Q: A tryptophan sits in a loop at the binding site of this target, an N-acetyltransferase from Eubacteriales. How does the 67-residue minibinder meet it?

Target: MVQNYTVWVEKKAYPVVVSDEREALLAAKAAGRAFVGLIHLEEHGGGSQKEERTEKSQTSELRRTENQPVEKTAEGKTANDIWDAEYLATPDAICPEYLERIVRRHISLPWIIAETDRLLIREFTPEDIGAMPKEPDAWFTQEEREADQVFYDEEKLKAYIKSQYRFYEYGIWALVRKTDGRIIGKAGLSNAKEREAVRANVPEEELELGYHVFQPYRRQGYAEEACRAILDYAKNELDCPVCACVAGENTASVRLLRKLKVTYFTVCNM

Starting binder: GEETPEERLERRLAELEEFFVDYYYYLAEQMGAESLSDEELEELYEMVMRKAPSMQRKLRRIHRAQQ

Structure prediction before any mutation:
């Protein structure tokens, strides 16, 4: 199946190819067009003559306990570009909003996560490098300081945009003040690492809320305003539960998380 | 017997997970699996499989809206 869409972004028209056919996706990529690979799911199961699909399902049931070498194929095709996970969807996810997201990713425009009374919450772009003060949060752990470097290095930010925003559709976003266009902080969602360690066999992953409002803008309600919008996004767009990790001594953040009714975990000396 | 709406959803969620397992094996082959350490293969598996929950949650939401 090959479907061709025309999508309008900022008053320009862009073609988008939606297909489950490898050749169509390769052609779209070679032409520099936006494209989406379709993942087909069976609409109707049951005991009809579809035992072939059941056998496929059974063979993949063992995958989680196996870390086995996969023999390299000799074909050398550019198949990695067809199976780019950042552009995969089921047919029922195809809608005007989704296609707009795909076009924006394709032409390197940020997705708008939310707009609040005072803030535009959006994805970072490489042009944002140098737009923020180099201000580590007093409460960052060493790991969090290392992760924060992403937003101050152009090549790391480009990799983050690809591996986080485009692939998972969430991450840490820019908090842009609408009155002057300044980035006043950053906030968003990341993978809940401590929950994975406790819940190794749980199939559902929770997301971790994080926020950092820069010093000149603190105590003006920006953190609460941003987090409420991000929690709404997590609920309405991602359908994901959210938690947070906070140093016990960070009483301001503990108070905010309680006010927002976010499940949180206290961490020591982090 | 007939598949309930809940059974249909669960089957489709499993099919999606299976797709991403197959995708992991495909990516590992393209990257030259014999040149990757066990740790690198595990990291790739975790990265790829983390996409599945995100898409499964979207499928649950779409299914819920159809009820």

A: The binder's first helix lays aromatic side chains against that residue, Trp83, and the target's Ile39 and Leu88. Its second helix reaches target Phe167, Tyr168 and several acidic residues. All structures and outcomes here are computed, not measured.

Q: With that as the baseline, give me a call on R11L/F19S/Y45Q: keep, cut or indifferent?

A: Cut; predicted binding worsens greatly, and no reliable pose emerges. Binder Phe19 loses the ring that rests against target Ile39, Trp83 and Leu88, a greasy patch that small, polar serine probably cannot cover. Replacing binder Arg11, which hydrogen-bonds to the backbone of target Glu42, may also matter.

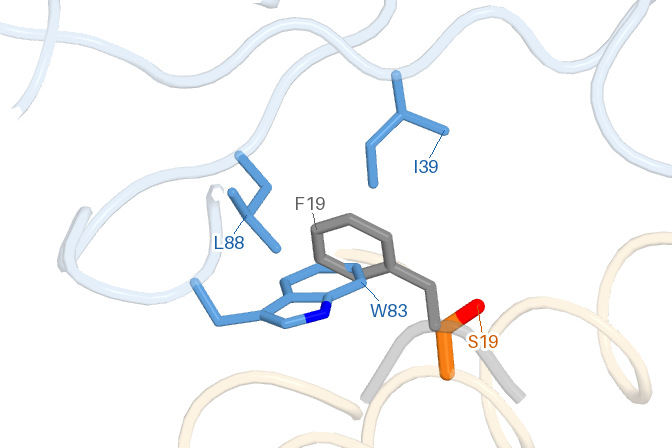
F19S is shown near target Ile39, Trp83 and Leu88, with the old side chain gray, the new one orange and target residues blue. These views use one predicted model apiece and draw its polar contacts as dashes; the description keeps to bonds found in a majority of the models.

Q: What is the impact of E17K/E18D/E42D on binding strength?

A: Predicted strength is essentially unaffected. None of these binder positions holds a steady contact before or after, though the pose shifts and binder Tyr23 leaves target Leu88.

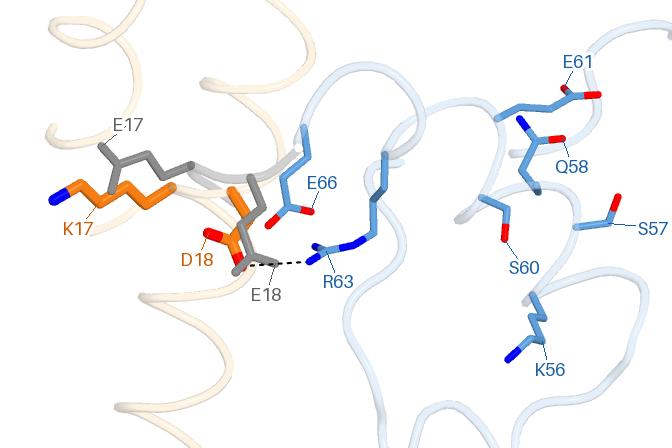
E17K and E18D are shown with target Lys56, Glu61 and Arg63.

Q: Does E15L/E18D/M55Q make the binder less sticky?

A: No, it is predicted to be about equally sticky. Binder position 15 trades a hydrogen bond to the backbone of target Glu42 for packing against target Leu41. Position 55 does the reverse, leaving target Ile39 and Ala89 to bond with the backbone of Leu88. The trades may cancel.

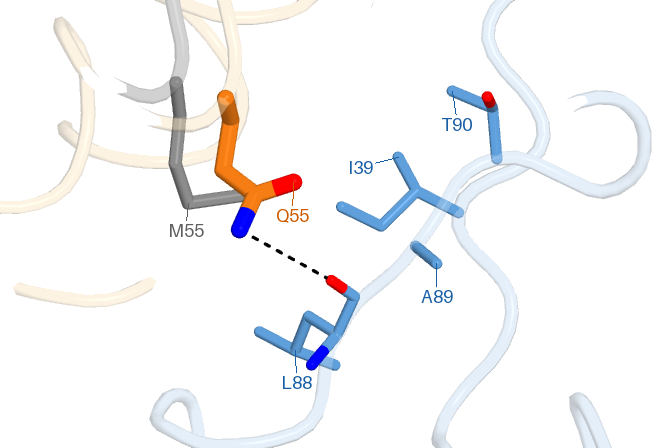
M55Q is shown with target Ile39, Leu88, Ala89 and Thr90.

Q: Would E18D/G32D/S54H be a gain or a loss?

A: Neither, by prediction. Binder Ser54 only grazes target Tyr168, whereas histidine packs against and hydrogen-bonds to target Tyr170, without net benefit in this mutant. Both new aspartates lack steady partners.

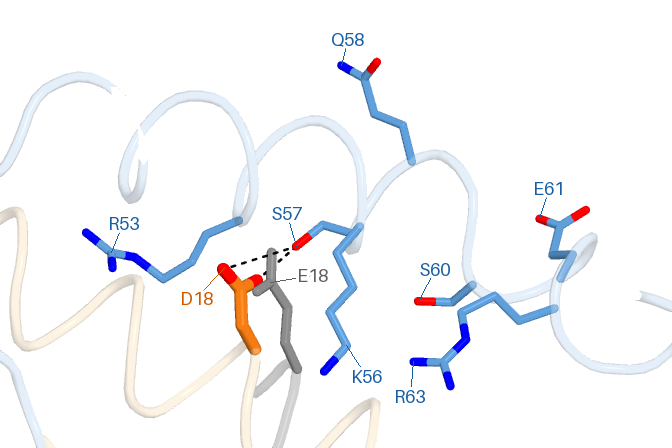
E18D is shown with target Arg53, Lys56 and Ser57.

Q: Suppose someone swaps in R57F. Is that an upgrade?

A: No, a predicted downgrade, with an uncertain pose. Arg57, in the binder's second helix, hydrogen-bonds to the backbone of target Glu205 and lies against Asp239 and Cys240. Phenylalanine offers neither a hydrogen-bond donor nor a positive charge, so it probably suits this acidic area poorly.

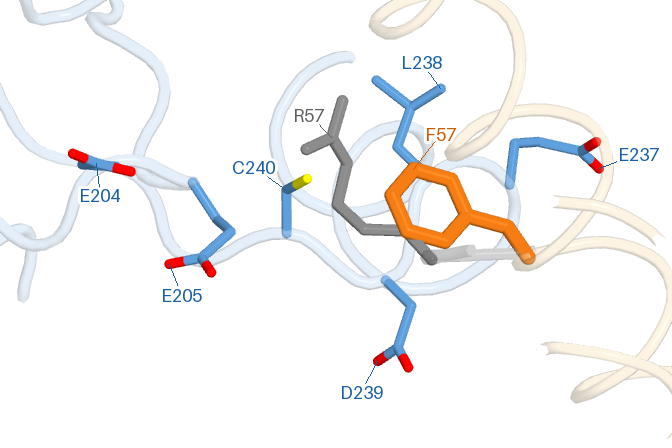
R57F is shown with target Glu205, Asp239 and Cys240.

Q: Does E3H show enhanced affinity over the baseline?

A: No, computed affinity is comparable. Glu3, in the binder's opening loop, bonds to the backbone of target Gly45, while histidine finds no lasting partner. That bond looks dispensable, although binder Ile62 may compensate by reaching target Ala93.

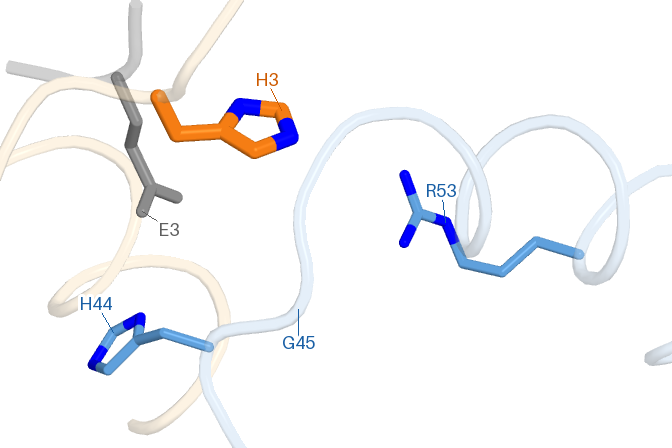
E3H is shown with target His44, Gly45 and Arg53.

Q: Keep, cut or indifferent on E17R?

A: Indifferent; predicted binding is flat. Neither side chain steadily touches the target. As the pose shifts, binder Tyr24 and Tyr25 gain hydrogen bonds to the backbone of target Leu62 and Glu61, while binder Phe19 and Tyr23 slip off target Leu88.

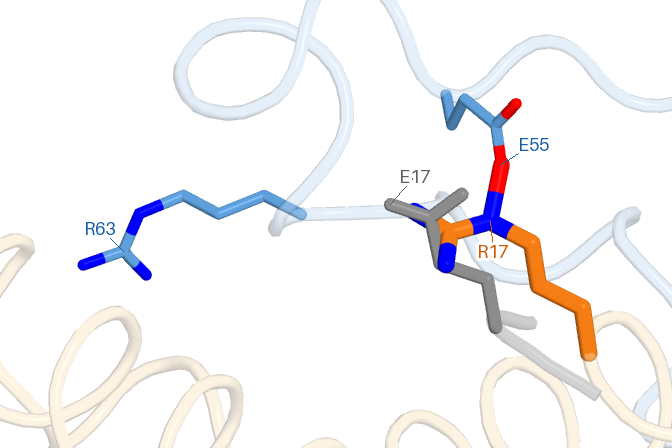
E17R is shown with target Glu55 and Arg63.

Q: How does R12T/V21R/M47I affect binding strength?

A: Predicted strength decreases sharply, and the binder cannot be placed with confidence. Its Arg12 ordinarily lies against target Leu41 and forms salt bridges with Glu43 and Asp92, which short, neutral threonine cannot reproduce. That is a plausible cause, but binder Met47, whose backbone bonds to target Tyr168, and the noncontacting Val21 change too.

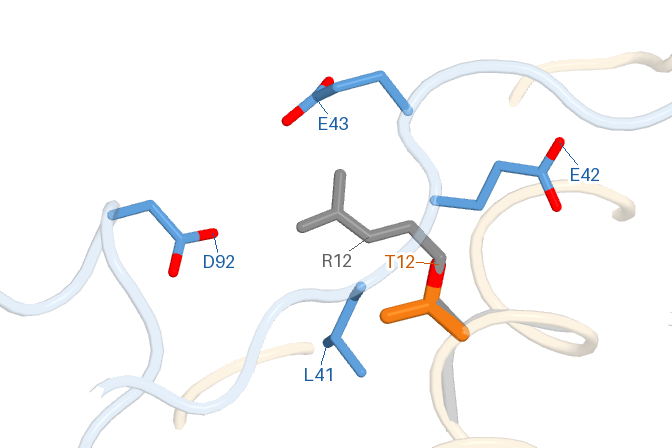
R12T is overlaid on the baseline pose beside target Leu41, Glu43 and Asp92.

Q: With A28L/K51H, does the binder become less sticky?

A: Yes, less sticky in the prediction, with no dependable pose. Binder Lys51 packs against target Phe167, bonds to its backbone and pairs with target Glu169. Histidine, shorter and mostly uncharged, probably cannot do all that. Binder Ala28 has no steady target contact, but extra bulk there could also contribute.

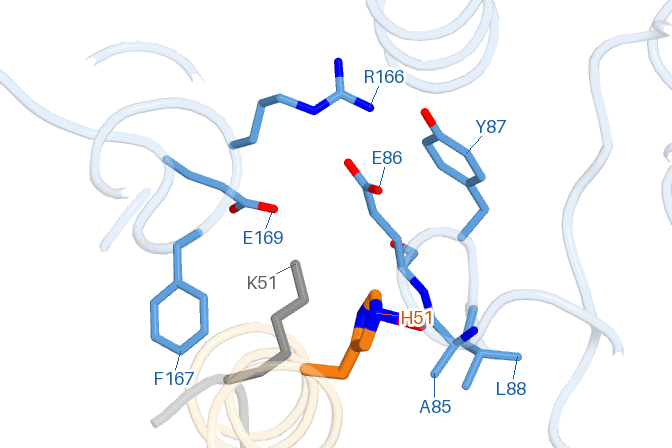
K51H is shown with target Phe167 and Glu169.

Q: Is E17P/E18D/E42D a gain or a loss?

A: A large predicted loss, leaving the pose unresolved. None of the replaced residues steadily contacts the target, and the same aspartates are tolerated alongside E17K. That points to proline, which lacks a backbone amide hydrogen and probably disrupts the binder's first helix.

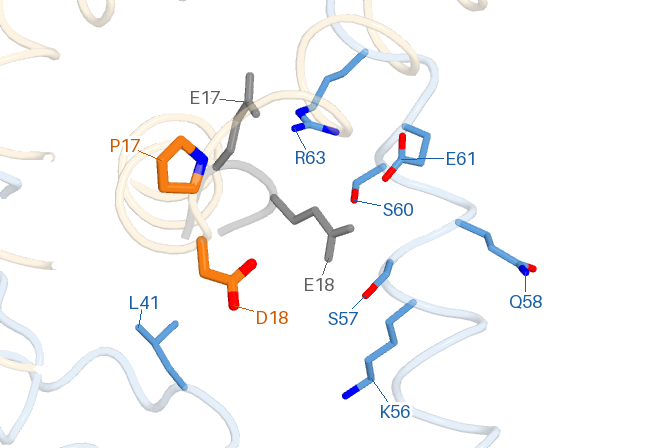
E17P and E18D are overlaid on the baseline pose near target Lys56, Glu61 and Arg63.

Q: Would swapping in E18D/F20W/L36A be an upgrade?

A: Yes, a predicted upgrade, and this mutant becomes the baseline. Binder Phe20 touches target Ile39, while the larger tryptophan also reaches Ala85 and Leu88. Binder Asp18 now meets target Arg53, position 36 stays out of contact, and binder Tyr23 and Tyr26 leave target Trp83. Fuller coverage of the hydrophobic patch is a reasonable explanation, though F20W is never tested alone.

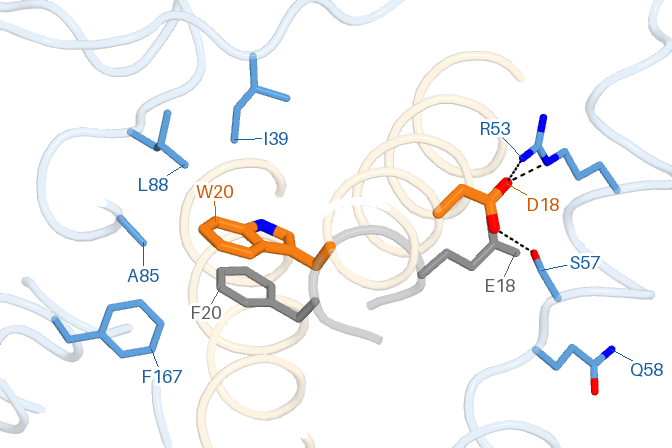
E18D and F20W are shown with target Ile39, Arg53, Ala85 and Leu88.

Q: Does M55E enhance affinity over this baseline?

A: Yes, predicted affinity is enhanced, and the change carries forward. The local contacts don't explain it: binder position 55 gives up packing against target Ile39 and puts a negative charge near target Glu169. The benefit may come from the shifted pose, in which binder Tyr23 and Tyr26 regain target Trp83, although binder Leu16 loses target Leu41.

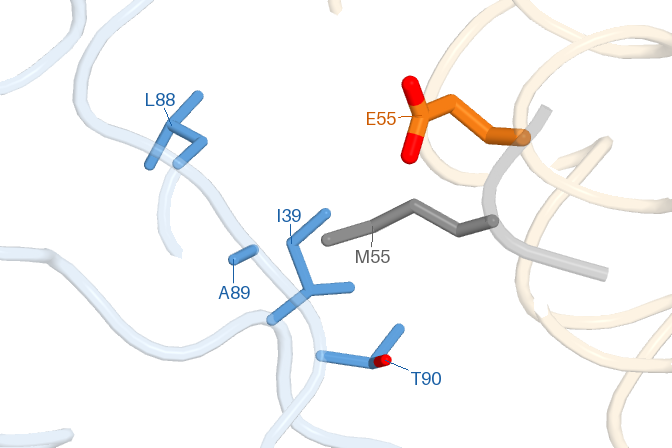
M55E is shown with target Ile39, Leu88, Ala89 and Thr90.

Q: What is the call on E2Q/R12D/Y23M: keep, cut or indifferent?

A: Cut; modelled binding is far worse, with no trustworthy pose. Aspartate at binder position 12 would face target Glu43 and Asp92, likely turning attraction into repulsion. Binder Tyr23 also loses the ring that meets target Trp83 and Leu88, so the blame cannot be separated. Binder Glu2 has no steady contact to lose.

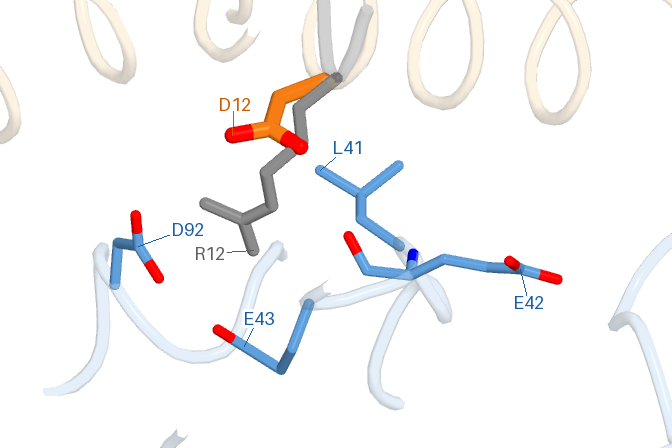
R12D is overlaid on the baseline pose beside target Leu41, Glu43 and Asp92.

Q: Identify the impact of E2D/E15G on binding strength.

A: Computed strength decreases greatly, and the placement becomes uncertain. Binder Glu15 rests against target Glu42 and bonds to its backbone, yet an earlier mutant tolerates leucine here. Glycine loosening the helix is therefore a likelier cause than the missing bond, though E2D is not ruled out.

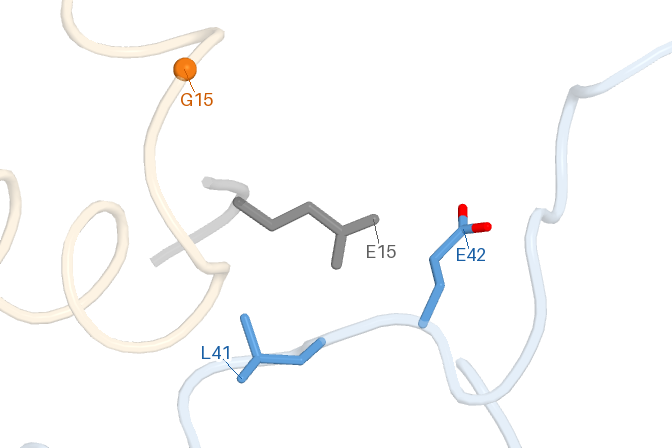
E15G is overlaid on the baseline pose beside target Leu41 and Glu42.

Q: Is the binder less sticky with E17R/M47K?

A: No, it is predicted to be stickier, and both changes join the baseline. Binder Lys47 keeps methionine's packing against target Phe167 and Tyr168 and its backbone bond to Tyr168. Binder Arg17 has no steady partner, and Arg12 loses its salt bridge to target Glu43, so the contacts leave the gain unexplained. Added positive charge may suit the site's many acidic residues.

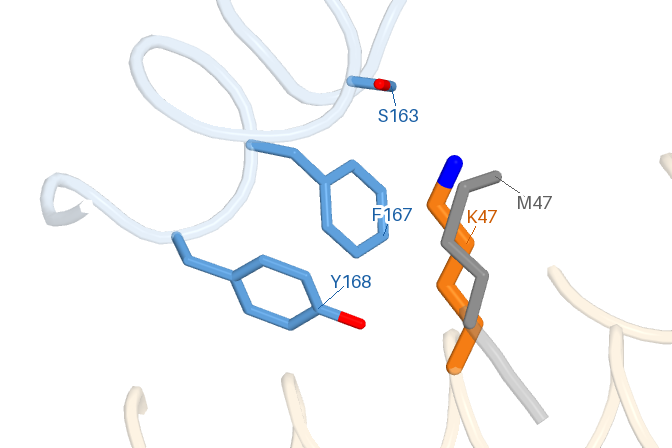
M47K is shown with target Ser163, Phe167 and Tyr168.

Q: Would P53A/S54N/Q66R be a gain or a loss?

A: A predicted gain, and all three are kept. Binder Asn54 adds a hydrogen bond to target Tyr170, and binder Arg66 a salt bridge to target Asp92, both from previously unengaged positions. Binder Ala53 gives up proline's faint touch on target Glu205 but may steady the second helix. No change is isolated, and histidine at 54 also reaches Tyr170 in a mutant that shows no gain.

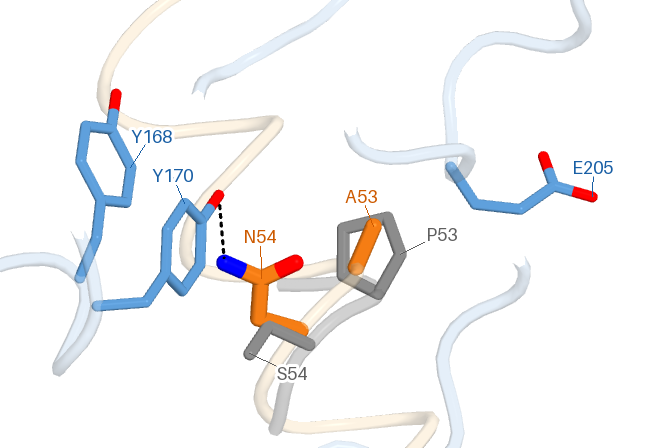
P53A and S54N are shown with target Tyr168, Tyr170 and Glu205.

Q: Which design comes out best overall?

A: The one carrying E17R/E18D/F20W/L36A/M47K/P53A/S54N/M55E/Q66R. It is predicted to bind far better than the start, with a confidently modelled interface.

Its sequence: GEETPEERLERRLAELRDFWVDYYYYLAEQMGAESASDEELEELYEKVMRKAANEQRKLRRIHRARQ

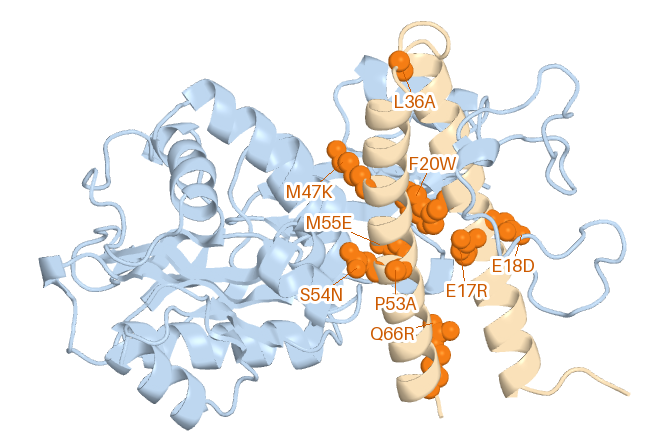
The final complex is shown with the target pale blue, the binder pale orange and side chains that differ from the start as orange spheres.

Q: What does this target want from a binder?

A: The predictions favor an aromatic face on the first helix, with binder Phe19, Trp20 and Tyr23 covering the target's Ile39, Trp83 and Leu88 patch.

Around it, they favor long, positive side chains facing acidic residues: binder Arg12 at target Glu43 and Asp92, binder Lys51 at target Glu169, and binder Arg57 near target Glu205 and Asp239. Of these, only Arg57 is tested alone. Binder Lys47, Asn54 and Arg66 belong to favorable combinations, while Glu55 helps on its own despite a like-charged neighbor, so charge matching is not the whole story.

Binder positions 3, 17 and 18 tolerate some variation. The predictions argue against mutants that strip away those aromatic rings or positive charges, or that put proline or glycine in the middle of the first helix, even where the original side chain has no steady contact with the target.